Biochemist: How does a small helical protein grip a surface that mixes aromatic rings with positive charges and exposed backbone? That is the problem posed by this site on a NUDIX domain-containing protein from Bullifex.

The target: MKALYKYITEGYSGAGIIITYKDEVLFQLRKHPLSWAFIGGGYDKAKDNSFLDTAIRELYEESGIKINKEEIDKNPIHSLGFGKYKWILFHISLTNRPTINGDKEYSDEYIKYKWVKINNYRQELNNREKKHYPLYFFVSYQMKELKRRITFS

The starting binder, a 65-residue minibinder: MTKEEMYALVRDFMNKPDASEKEVDEVLAEMQRVMKEYGYPEGVEDLNPKDFISVLMLVEFLRNQ

The predicted pose of the binder on its target:
């Protein structure tokens, strides 16, 4: 009840980030629900001064990838808001393929990470997987926005 | 989550604290239908609160298309 009371009184807000390298995008396979998603998490008012801070912090905590705020397009690729409930998704295109070092530290929430072609992600995500895992909520819409931004940027 | 907890989250999301049980049950049923349609085998009651809210946002997003 204490955790639920927090959502009811303060709302849930959070942020994530899509990582791209050349024509590839990074996904994580979540345990609950078992699905392909982007890295992200909840806003923490003790640590974050903005949703961009949330995205950068969660990226580091989950994957070990460090990025500077100046490297990120500050215009979110996707924003949702319903009353006090907000979810903001950023994007960064990296010049080098990063090493992912956070997998085992956060193994209770995530199974693995996977690079897939942006233009063929639906087929590539489940290629050579034990079963066909669905996309996490909003991922398909977020990928449409990513493709639009890459095409016109 | 319990039924009471789910009702509280749905009512809060709707900004309608006095929503009837029928109104809330209709939202829960739509959430479950959307989850099944999108390939999620879990029940809505098995989601943690943040993912439960994400499904609520998805249902609302789909209604506004």
């Amino acid at each position: 009840m204490k955790a639920l009371y927090k959502y009811i009184t303060e709302g849930y807000s959070g942020a994530g980030i899509i990582i791209t390298y050349k024509d590839e995008v990074l996904f994580q396979l979540r345990k609950h629900p078992l699905s392909w998603a982007f890295i992200g998490g909840g806003y923490d008012k003790a640590k974050d001064n903005s949703f961009l801070d949330t995205a950068i912090r969660e990226l580091y905590e989950e994957s070990g990838i460090k990025i500077n705020k100046e490297e990120i397009d500050k215009n979110p690729i996707h924003s949702l808001g319903f009353g006090k409930y907000k979810w903001i998704l950023f994007h960064i295109s990296l010049t080098n393929r990063p090493t992912i070092n956070g997998d085992k530290e956060y193994s209770d929430e995530y199974i693995k990470y996977k690079w897939v072609k942006i233009n063929n992600y639906r087929q590539e995500l489940n290629n050579r997987e034990k079963k066909h895992y669905p996309l996490y909520f909003f991922v398909s819409y977020q990928m449409k926005e990513l493709k639009r931004r890459i095409t016109f940027s | 989550m319990t039924k009471e907890e789910m009702y509280a989250l749905v009512r809060d999301f709707m900004n309608k604290p006095d929503a009837s049980e029928k109104e809330v049950d209709e939202v829960l049923a739509e959430m479950q239908r959307v989850m099944k349609e999108y390939g999620y085998p879990e029940g809505v009651e098995d989601l943690n609160p943040k993912d439960f809210i994400s499904v609520l946002m998805l249902v609302e997003f789909l209604r506004n298309q």

Structural biologist: Every structure and binding outcome here is computed, and none is measured. At the start, binder helix 3 lies against target Y7, Y85, F137 and F138, helix 1 reaches target F82 and K84, and a binder loop meets the target's P134 to F137 stretch. Each trial mutates the binder and is compared with the incumbent, the best design so far.

Biochemist: Suppose we introduce V34L, S54A and E60Q. What happens to binding?

Structural biologist: Predicted binding increases greatly, making this the incumbent. In helix 3, A54 gives up serine's hydrogen bond to target Y136 and only grazes the nearby rings, while Q60 still rests on target F82. Binder position 34, in helix 2, has no steady target contact either way, and binder D51 loses its salt bridge to target R30. The contacts don't explain the gain. Less polarity beside aromatic rings may help, but no single mutation can take the credit.

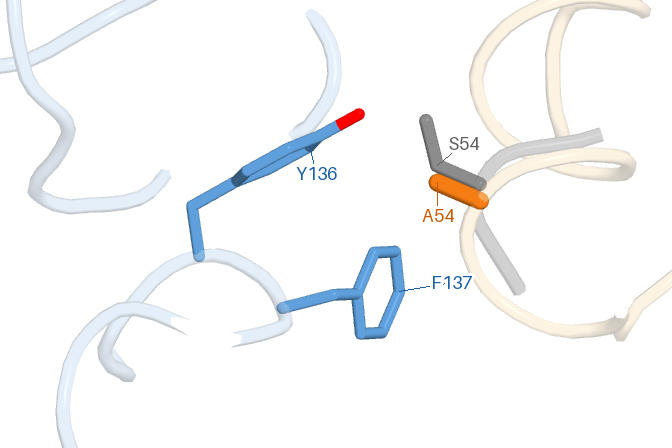
S54A beside target Y136 and F137, with the old side chain gray, the new one orange and target residues blue. Dashes in these pictures mark polar contacts in a single prediction; the text counts only contacts that most of the models share.

Biochemist: What happens when the binder carries Y40V, P49V and K50W?

Structural biologist: Binding probably deteriorates sharply. The binder's loop residue Y40 packs against target P33, S35, P134 and F137 and hydrogen-bonds to the backbone of L135 and Y136; valine keeps only F137. In helix 3, V49 trades target Y7 for Y12, and W50 trades Y7 for G11. The pose shifts, and binder D12 loses its salt bridge to target K84. Losing the ring is a plausible cause, though it isn't isolated.

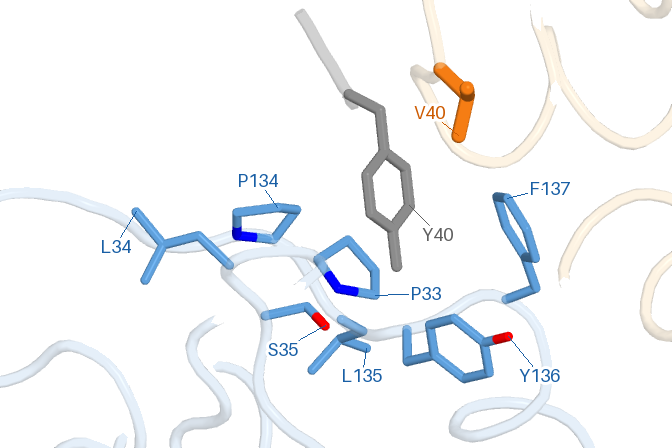
Y40V with target P33, S35 and P134 to F137.

Biochemist: Is the L34V, Y38H, Q60R variant worse than the incumbent?

Structural biologist: Yes, it is predicted to be worse. Binder V34 stays clear of the target, H38 in helix 2 skims target P134 as tyrosine does, and R60 retains target F82. Binder F13 loses target Y85. Reversing V34L or adding positive charge could matter, but these effects can't be separated.

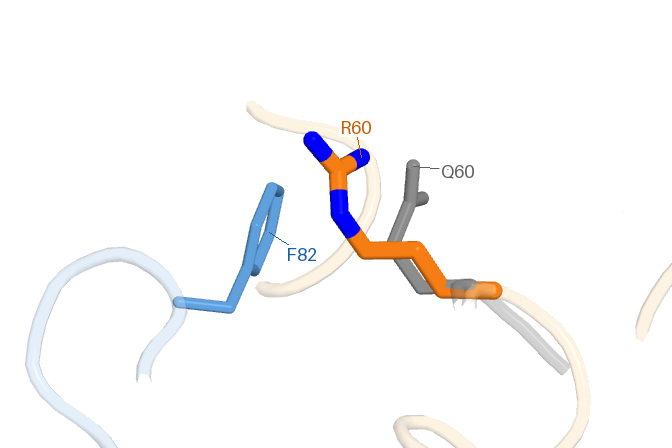
Q60R beside target F82.

Biochemist: Say we introduce I53F. What does binding do?

Structural biologist: Predicted binding decreases steeply. In helix 3, isoleucine packs against target Y7 and Y85; phenylalanine keeps Y85 but exchanges Y7 for Y12. I infer that a large, flat ring fits among these tyrosines less well than a compact, branched chain.

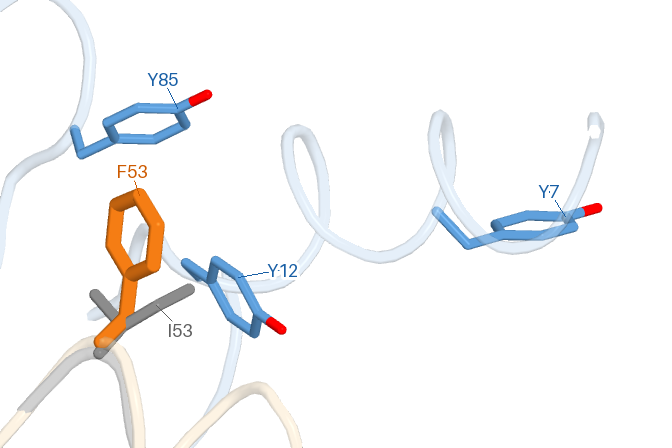
I53F with target Y7, Y12 and Y85.

Biochemist: How does binding respond to M35A?

Structural biologist: It probably deteriorates a great deal. Methionine reaches from helix 2 to target F137, which alanine hardly meets. Binder helix 1 also loses contact with target L4 and I8. The long, flexible chain seems to cover F137 and may help seat the whole binder.

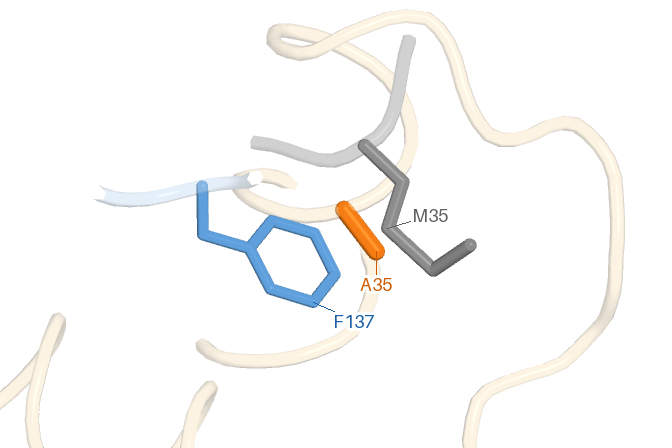
M35A beside target F137.

Biochemist: Is F61W worse than the incumbent?

Structural biologist: No, it is predicted to be about equivalent, so the incumbent stays. Tryptophan keeps this helix 3 position against target F138 and Y141 and also reaches L80. There appears to be room for a larger ring, but little reward.

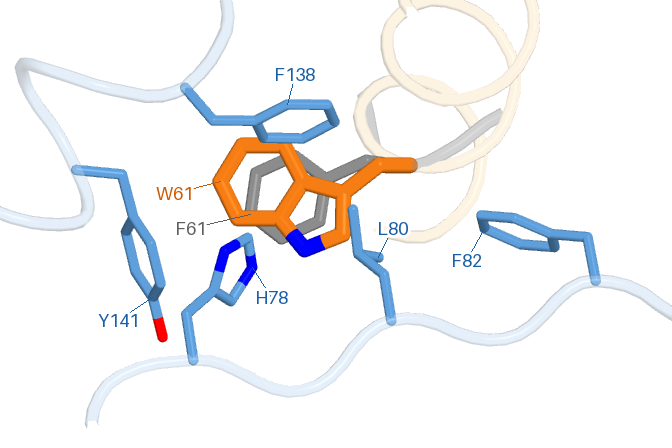
F61W with target L80, F138 and Y141.

Biochemist: And if we introduce V27E?

Structural biologist: Modelled binding decreases markedly, although neither residue at this helix 2 position steadily touches the target. Binder D12 loses target I8 and K84, and binder Y40 loses its hydrogen bond to target Y136. The effect looks indirect: a charge may disturb packing between the binder's own helices.

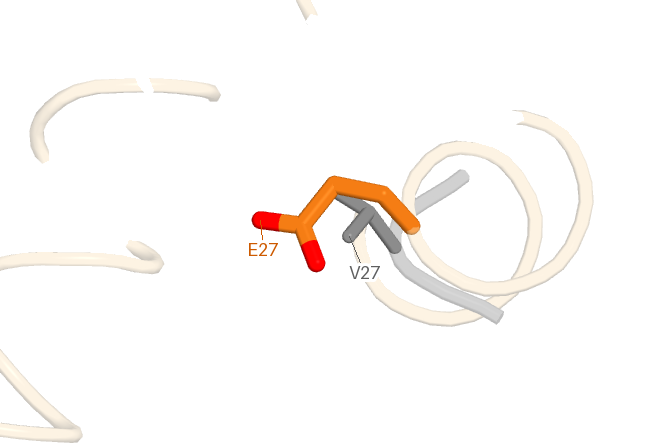
V27E, with no target residue close enough to draw.

Biochemist: What happens when the binder carries G39V?

Structural biologist: Binding probably deteriorates severely. This loop glycine just brushes target P134, and with valine the complex has no reliable predicted arrangement. Glycine allows backbone angles that valine resists, so it may shape the turn that presents binder Y40.

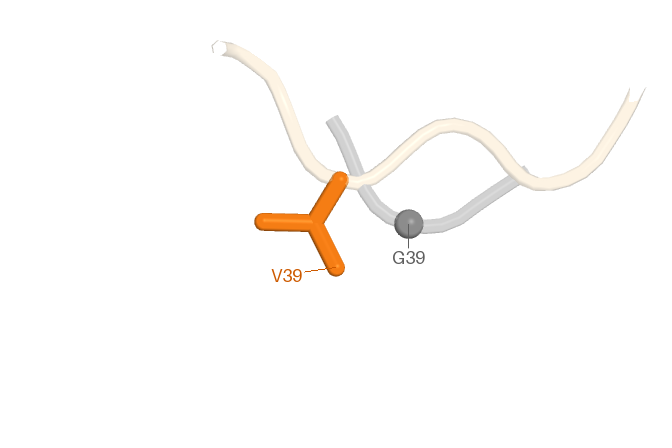
G39V, with no target residue near enough to show.

Biochemist: Is the E5F, F13L, Y40R variant worse than the incumbent?

Structural biologist: Yes, far worse in the prediction, with no trustworthy placement from which to read new contacts. In the incumbent's helix 1, E5 touches target L4, and F13 lies on target F82 and Y85. Removing that ring or replacing binder Y40 with a flexible cation could each be costly, but the blame can't be apportioned.

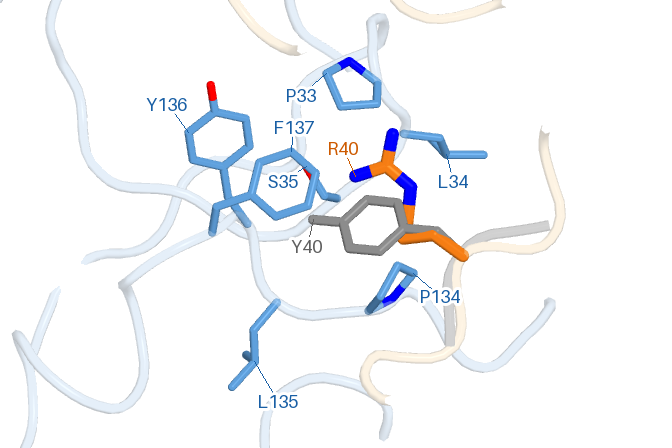
Y40R laid onto the earlier design's pose, with target P33, S35 and P134 to F137.

Biochemist: Suppose we introduce N48V, D51P and A54E. What happens?

Structural biologist: Predicted binding decreases heavily, and the binder's position becomes uncertain. The incumbent's loop residue N48 grazes target H32, while its D51 packs on target P33 and hydrogen-bonds to Y136. Proline can't make that side-chain bond and may strain helix 3, and glutamate would put a charge where A54 faces aromatic rings. Either could contribute.

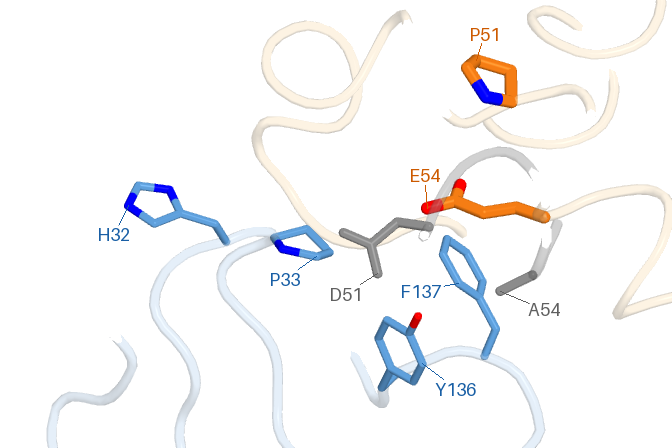
D51P and A54E laid onto the earlier design's pose, with target H32, P33, Y136 and F137.

Biochemist: What becomes of binding with E42P?

Structural biologist: It probably deteriorates badly, and no convincing complex emerges. The glutamate only skims target P33 and L34, so lost contact hardly explains it. Proline restricts the backbone and removes an amide hydrogen, which may distort the binder loop carrying Y40.

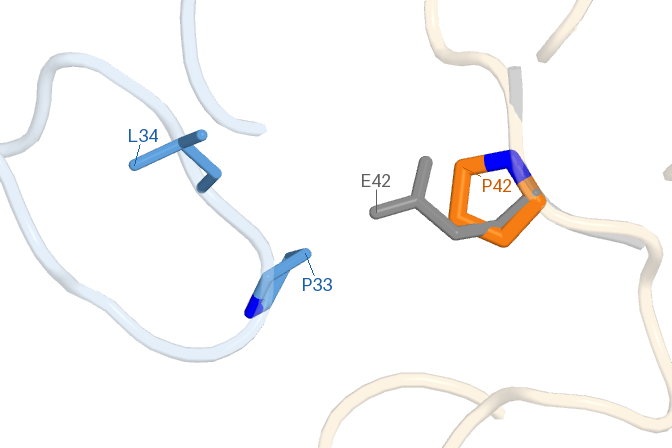
E42P laid onto the earlier design's pose, beside target P33 and L34.

Biochemist: Is Y40F worse than the incumbent?

Structural biologist: No, it is predicted to be better, and it becomes the incumbent. Phenylalanine keeps the packing on target P33, S35, P134 and F137 without the backbone hydrogen bonds, and binder D51 regains its salt bridge to target R30. The ring seems to be what counts, consistent with the losses in variants carrying valine or arginine here. The hydroxyl's bonds may not repay the cost of stripping away its water.

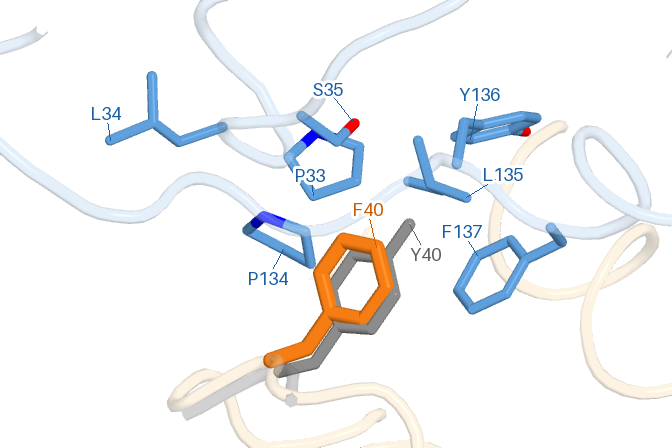
Y40F with target P33, S35 and P134 to F137.

Biochemist: Now say we introduce Y38Q. What does binding do?

Structural biologist: Predicted binding stays roughly put, and the mutation isn't kept. Tyrosine lightly touches target P134 and Y141, and glutamine does likewise with P134 and L135. This helix 2 position looks peripheral, with no need for a ring.

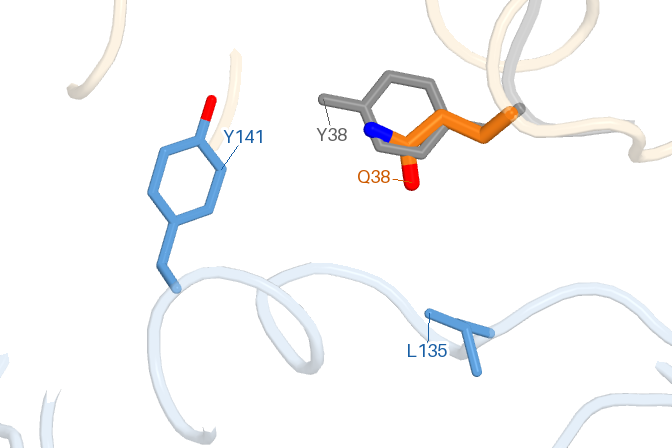
Y38Q with target L135 and Y141.

Biochemist: What happens when the binder carries N48R?

Structural biologist: Binding probably stays about level, so the incumbent stands. Where asparagine grazes target H32, arginine packs against it, hydrogen-bonds to its backbone and forms a salt bridge with target E109. It also approaches target R30, and that repulsion may cancel the gains.

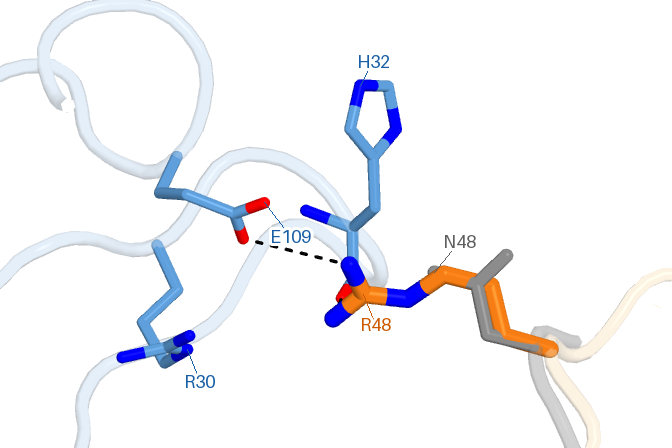
N48R with target R30, H32 and E109.

Biochemist: Is the D18N, V55L, F61Y variant worse than the incumbent?

Structural biologist: No, it is predicted to be much the same, and isn't carried forward. Binder loop position 18 remains away from the target. In helix 3, L55 packs on target F137 as valine does, and Y61 keeps target F138 and Y141. These conservative swaps seem tolerated, at least together.

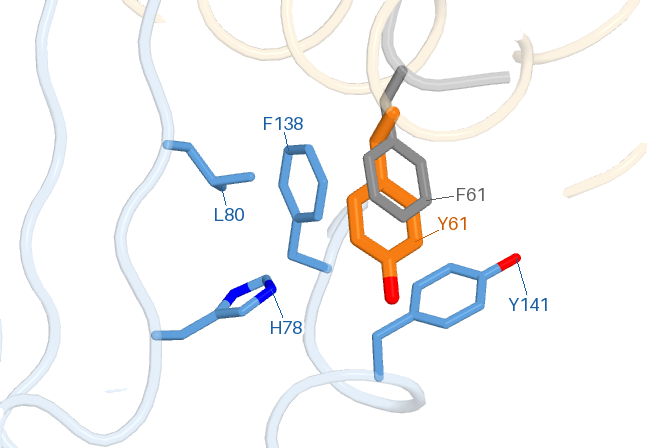
F61Y with target L80, F138 and Y141.

Biochemist: And if we introduce N64Q?

Structural biologist: Predicted binding stays essentially put, and the incumbent remains. Neither amide has a steady target contact from the end of helix 3, so the extra length presumably matters little.

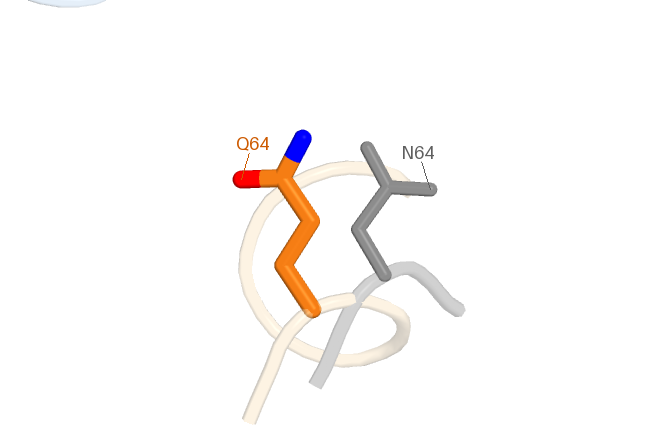
N64Q, with no target residue close enough to draw.

Biochemist: Which design is best overall?

Structural biologist: The one carrying V34L, Y40F, S54A and E60Q. It is predicted to bind far better than the start, with a confidently modelled interface.

Its sequence: MTKEEMYALVRDFMNKPDASEKEVDEVLAEMQRLMKEYGFPEGVEDLNPKDFIAVLMLVQFLRNQ

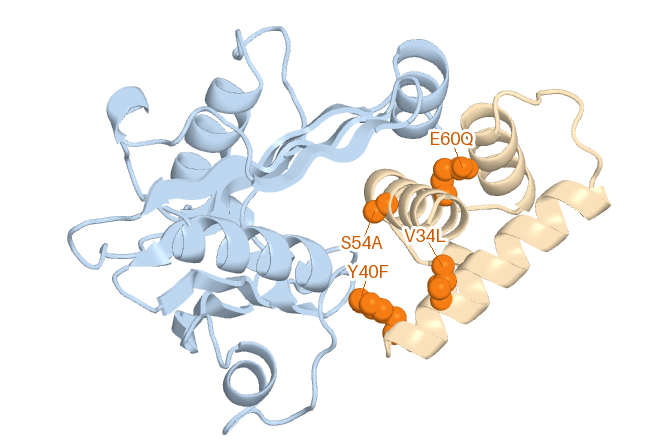
The whole final complex, with the target pale blue, the binder pale orange and side chains that differ from the start as orange spheres.

Biochemist: So what does this target want from a binder?

Structural biologist: The predictions favor nonpolar side chains shaped to its rings and prolines. They favor phenylalanine at binder position 40 against target P33, P134 and F137, methionine at 35 on F137, and isoleucine at 53 against target Y12 and Y85. Binder V55, M57 and L58 extend the cover over target F137, F138 and Y85, and binder F13 meets target F82. Position 61 accepts any of the aromatics tried. Binder D12 and D51 supply salt bridges to target K84 and R30, and L34, A54 and Q60 are favored as a set.

The predictions argue against shortening binder M35, putting a ring at 53, charging 27, or constraining the loop with valine at 39 or proline at 42. Extra contacts alone, as at 48 and 61, bring no clear predicted gain.